Target, a DUF2383 domain-containing protein: MEANKSYKSFNENKSIEELKYNMLQYTIRIEEELIEYKFYQNLIEASTFKGNSMNLFENLEMFKKDIKTTEKEAFALLDEIKLHSNSISNKIECDDLSCDNFFINKHNELEEKTYNFFRKCKAFKIQMFQYLESVLKI

Starting minibinder: DDDDDDDDDEDEEEKRQLRKILMEIADRMRKEVPDDEEDPLEEEFDELASGDYDVEELMRILKKFLKILAKFLKNTDDFDDDDD

None of these binders has been made or tested, so all structures and binding effects are computed predictions.

## Round 1

Q: The binder's I25, in helix 1, rests against the target's Y40. Is the I25L variant predicted to bind less well than the reference, the best design so far (here the starting one)?

A: No, better binding is predicted, and I25L joins the reference. L25 packs against the target's F39 instead, and the binder's K63 gains contact with the target's L136. Leucine is equally hydrophobic but branches farther from the backbone, which may fit better here.

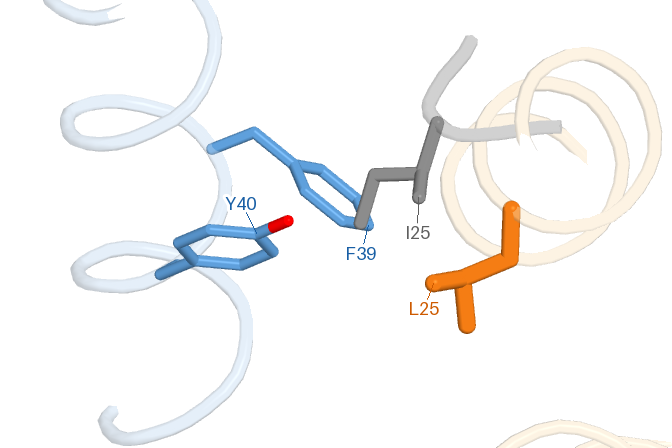
I25L with the target's F39 and Y40; close-ups show the old side chain in gray, the new in orange and target residues in blue. Dashes in these pictures mark polar contacts in a single prediction; a bond that most other predictions lack is treated as absent in the text.

## Round 2

Q: The binder's I21, in helix 1, lies against the target's F39 and L43. Does I21V do anything to predicted binding?

A: Yes, it weakens it, and I21 stays. V21 keeps the same partners, but being shorter it probably fills the hydrophobic space less completely.

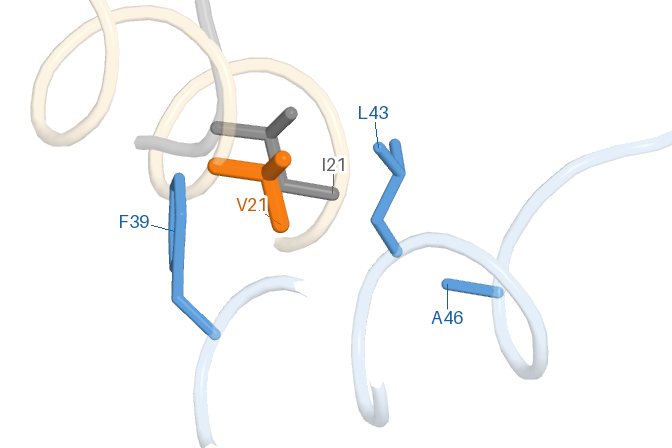
I21V with the target's F39, L43 and A46.

## Round 3

Q: The binder's loop residue D78 forms a salt bridge with the target's K122. Should I expect D78V to boost binding?

A: No, expect essentially no change, and the reference stands. V78 only grazes the target's K122, suggesting that the lost bridge contributes little.

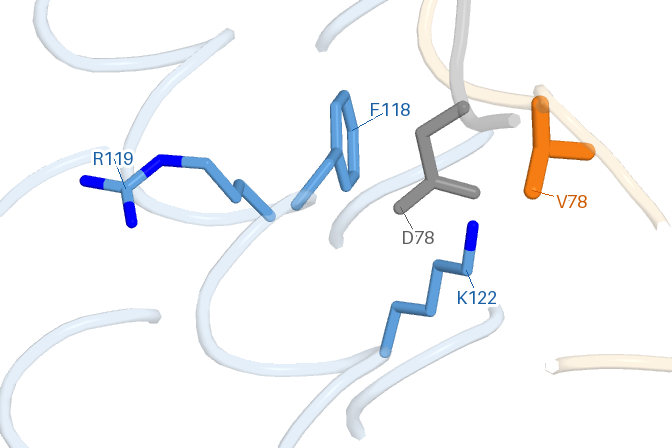
D78V with the target's F118, R119 and K122.

## Round 4

Q: The binder's A70, in helix 3, lightly brushes the target's I126, F129 and Q130. Does A70M weaken the predicted interaction?

A: Yes, greatly, so A70 stays. M70 presses against the target's F129 and Q130, while the binder's K63 loses the target's L136. A long side chain may keep the helix from settling closely.

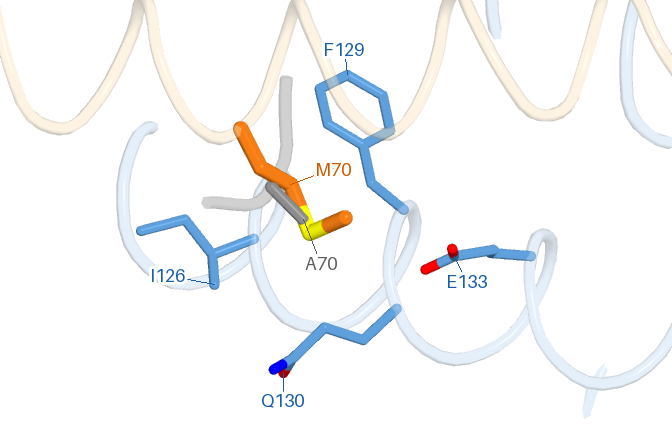
A70M with the target's I126, F129, Q130 and E133.

## Round 5

Q: In helix 1, the binder's E14 grazes the target's T48 and its R28 leans on the target's E36; in helix 3, its L62 meets the target's L136. Is weaker binding predicted with E14V, R28K and L62A together?

A: Yes, much weaker binding is predicted, and none is kept. The variant cannot be placed reliably on the target. Losing leucine's hydrophobic bulk is a plausible cause, but the mutations' effects cannot be separated.

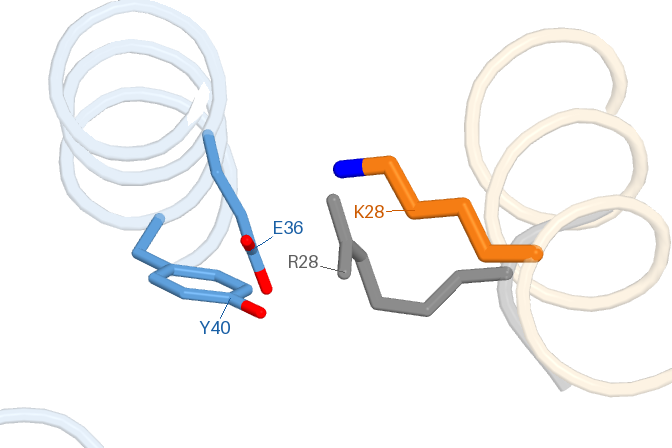
R28K, laid onto the earlier design's pose, with the target's E36 and Y40.

## Round 6

Q: The binder's L73, in helix 3, nestles against the target's K125, I126 and F129 and makes a backbone hydrogen bond with its K122. Does L73R do anything to predicted binding?

A: Yes, it weakens it, and L73 stays. R73 keeps the packing and forms a salt bridge with the target's E36, but brings positive charge near the target's K125. Repulsion and a charge in a largely nonpolar spot probably outweigh the bridge.

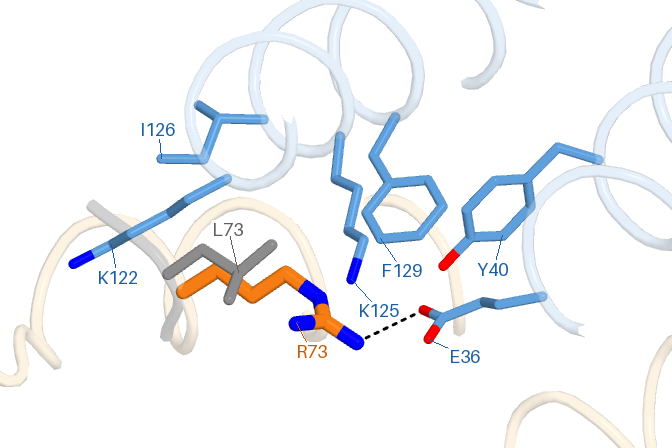
L73R with the target's E36, K122, K125, I126 and F129.

## Round 7

Q: The binder's D78 still pairs with the target's K122. Should I expect D78Q to boost binding?

A: No, expect about the same binding, so D78 remains. Q78 makes no lasting target contact, and the binder's T76 loses its backbone hydrogen bond with the target's K122. As with valine, the salt bridge appears dispensable.

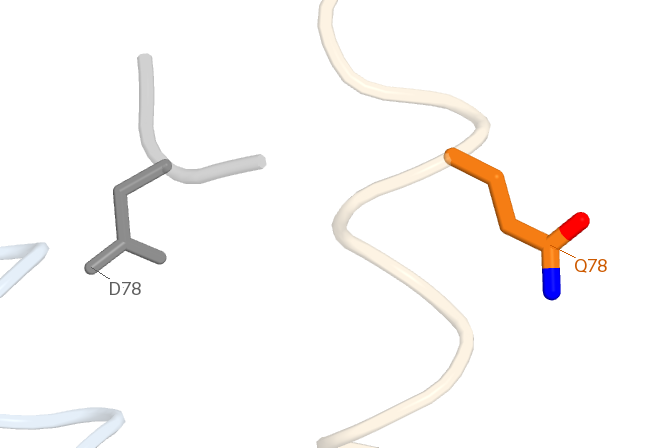
D78Q, with the old binder laid onto the new pose and no target residue near enough to draw.

## Round 8

Q: The binder's A70 sits just within reach of the target's I126, F129 and Q130. Does A70K weaken the predicted interaction?

A: Yes, and the mutation is dropped. K70 lies against the target's Q130 and forms a salt bridge with its E133. Both methionine and lysine add contacts yet fare worse, which suggests limited room.

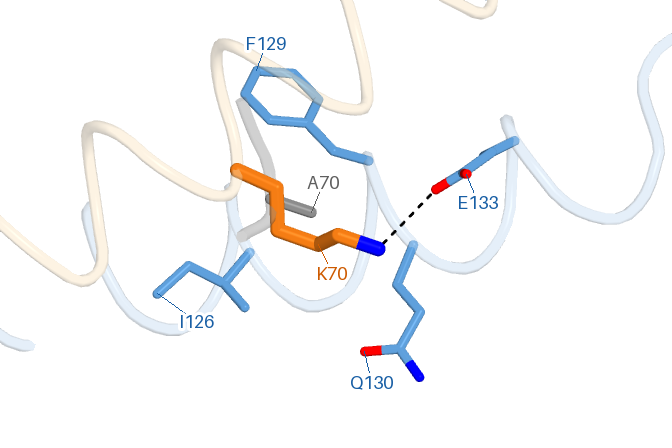
A70K with the target's I126, F129, Q130 and E133.

## Round 9

Q: The binder's R28 leans on the target's E36. Is the R28Y variant predicted to bind less well than the reference?

A: No, comparable binding is predicted, and R28 remains. Y28 touches the target's E36 and F39. The ring's added packing may offset losing a positive charge beside an acid.

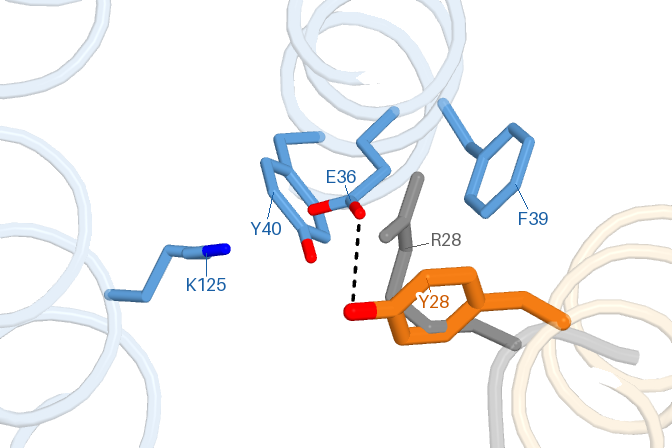
R28Y, with the old binder laid onto the new pose, near the target's E36, F39, Y40 and K125.

## Round 10

Q: The binder's L69, in helix 3, rests on the target's F129. Does L69M do anything to predicted binding?

A: Yes, it strengthens it, and L69M joins I25L in the reference. M69 has the same partner, so the contacts do not explain the gain. Flexible, sulfur-bearing methionine may fit the aromatic ring more snugly.

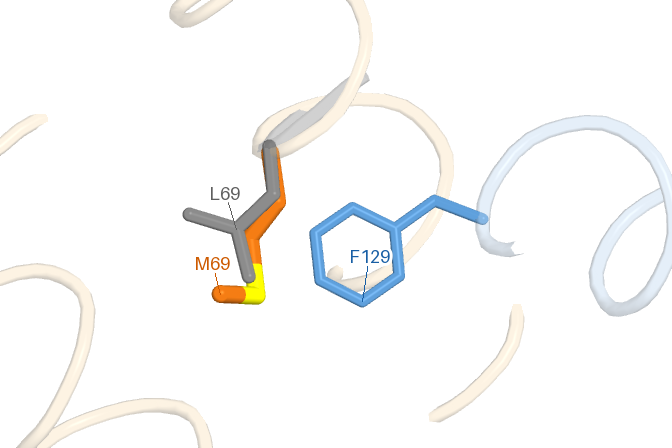
L69M with the target's F129.

## Round 11

Q: The binder's D82, in the C-terminal loop, has no stable contact with the target. Should I expect D82L to boost binding?

A: No, expect little change, and the reference stands. L82 only skims the target's Y115, probably burying too little surface to matter, and the binder's L73 loses its backbone hydrogen bond with the target's K122.

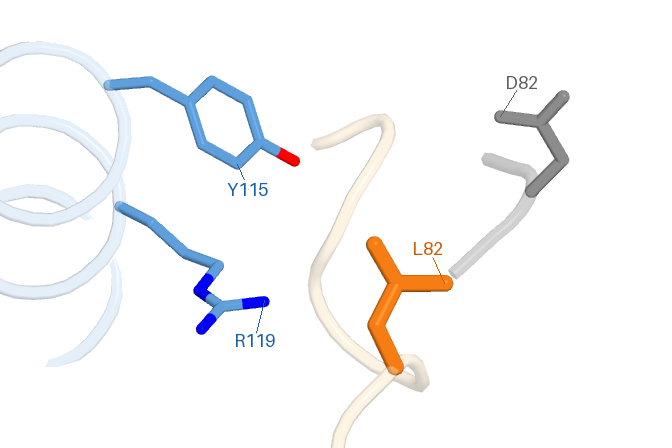
D82L, with the old binder laid onto the new pose, near the target's Y115 and R119.

## Round 12

Q: In the current reference, the binder's I21 packs against the target's L43. Does I21N weaken the predicted interaction?

A: Yes, severely, so I21 stays. N21 meets the target's F39 as the binder shifts position. The binder's L18 leaves the target's T48, and its K63 loses a hydrogen bond to the target's E133 backbone and nears the like-charged target residue K50. Taken with valine, this suggests that the position needs both bulk and hydrophobicity.

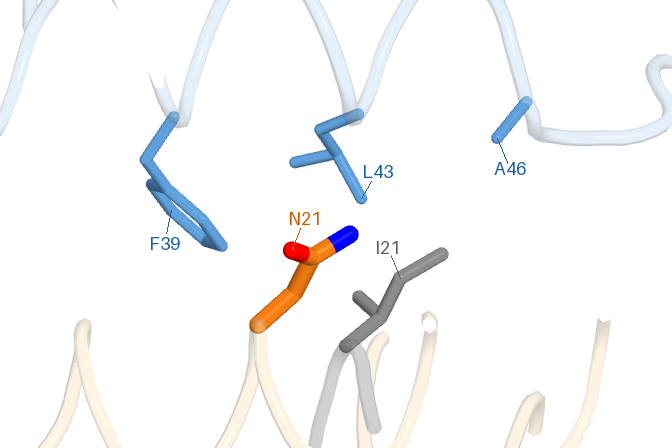
I21N with the target's F39, L43 and A46.

## Round 13

Q: The binder's I21 and L25 contact the target's L43 and F39 respectively, and its K67, in helix 3, contacts the target's E133. Is weaker binding predicted with I21V, L25R and K67E together?

A: Yes, far weaker binding is predicted, with no trustworthy bound arrangement, and all are discarded. I21V is unfavorable alone on an earlier reference. L25R may also bury a charge, and K67E may repel the target's E133, but their shares are unknown.

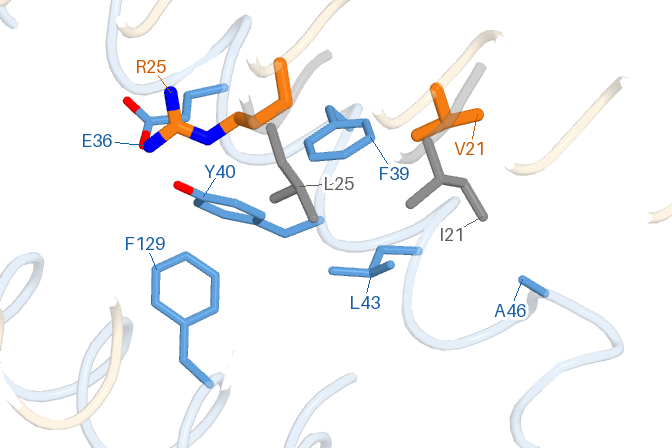
I21V and L25R, laid onto the earlier design's pose, with target residues including F39, Y40, L43 and F129.

## Round 14

Q: The binder's E24, in helix 1, lies against the target's F39. In the binder's terminal loop, T76 hydrogen-bonds to the target's K122 and D81 has no regular partner. Do E24T, T76F and D81F together do anything to predicted binding?

A: Yes, they weaken it sharply, and none is kept. T24 still touches the target's F39, F76 bonds to the target's K122 through the backbone, and F81 reaches the target's Y26, T114 and Y115. However, the binder moves, parting its L18 from the target's T48 and breaking its K63's bonds with the target's E133. These losses may outweigh the new packing, though no single mutation can be blamed.

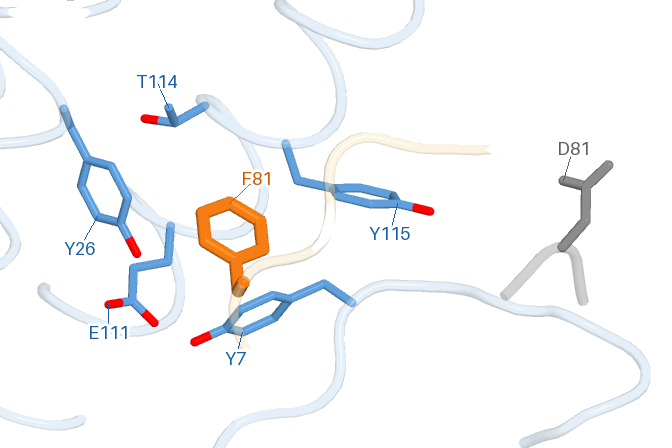
D81F, with the old binder laid onto the new pose, near target residues including Y26, T114 and Y115.

## Round 15

Q: The binder's E32, in helix 1, sits near the target's like-charged E36. The binder's T76 hydrogen-bonds to the target's K122, while its D82 has no steady partner. Should I expect E32Y, T76Y and D82L together to boost binding?

A: Yes, a boost is expected, and all three enter the reference. Y32 packs against the target's E36 and hydrogen-bonds to both it and the target's K125. Y76 makes a backbone hydrogen bond with the target's K122, and L82 settles against the target's Y26 and R29. The binder's K31 gains a salt bridge with the target's E36, though its I21 loses the target's L43.

Replacing repulsion with hydrogen bonds plausibly helps. Still, neither tyrosine is tried alone, and D82L alone is neutral, so credit belongs to the set.

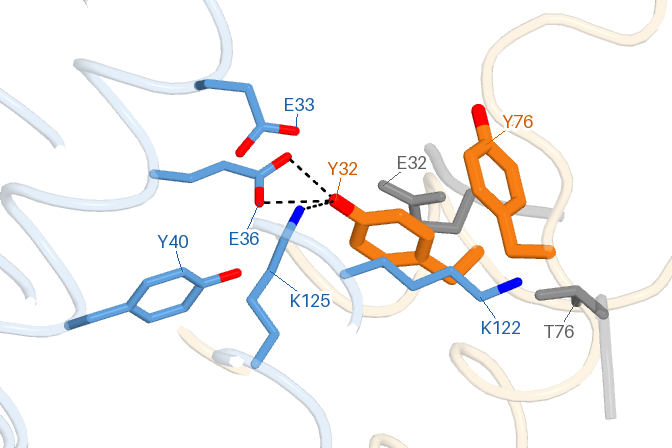
E32Y and T76Y with the target's E33, E36, Y40, K122 and K125.

## Round 16

Q: The binder's L82 now rests on the target's Y26 and R29. Does L82F weaken the predicted interaction?

A: No, it is essentially unaffected, and L82 remains. F82 keeps those partners and also reaches the target's Y115 and F118. The contacts do not explain why this brings no gain.

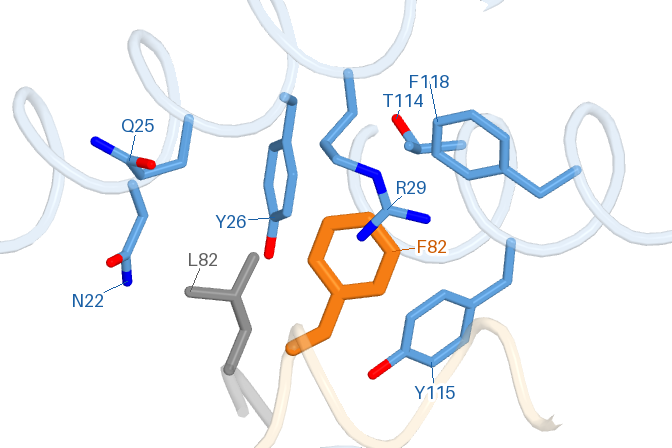
L82F with target residues including Y26, R29, Y115 and F118.

## What the predictions favor

The best design carries I25L, E32Y, L69M, T76Y and D82L. It is predicted to bind far better than the starting design, with a confidently modelled interface.

Final sequence: DDDDDDDDDEDEEEKRQLRKILMELADRMRKYVPDDEEDPLEEEFDELASGDYDVEELMRILKKFLKIMAKFLKNYDDFDDLDD

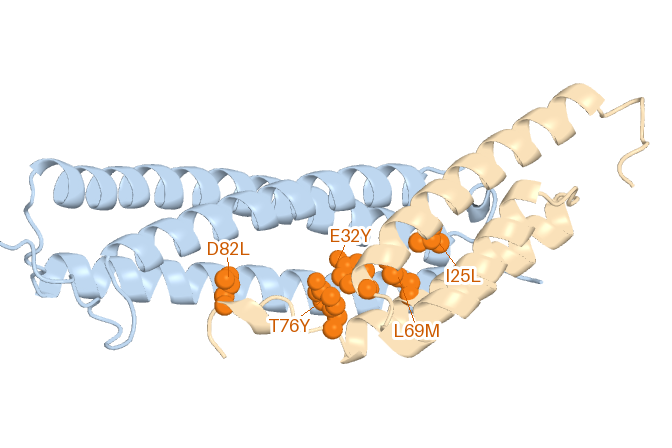
The final complex, with the target in pale blue, the binder in pale orange and side chains that differ from the start as orange spheres.

The predictions favor well-fitted hydrophobic side chains around the target's F39 and F129: leucine at binder position 25, methionine at 69 and leucine at 73. Binder position 21 does best with isoleucine, although its packing fades in the final model, and position 70 with small alanine. The binder's L62 and L66 extend the packing toward the target's L136 and L132.

Polar contacts accompany this core. The binder's K63 holds the target's E133, while its K31 and Y32 engage the target's E36. The binder's tail lies along the target's Y26, R29, Y115 and F118, with positions 78 and 82 tolerating the single mutations tried.

The predictions argue against shrinking binder position 21 or making it polar, putting long side chains at 70, and placing arginine at 73. An added salt bridge or wider packing does not by itself mean better predicted binding.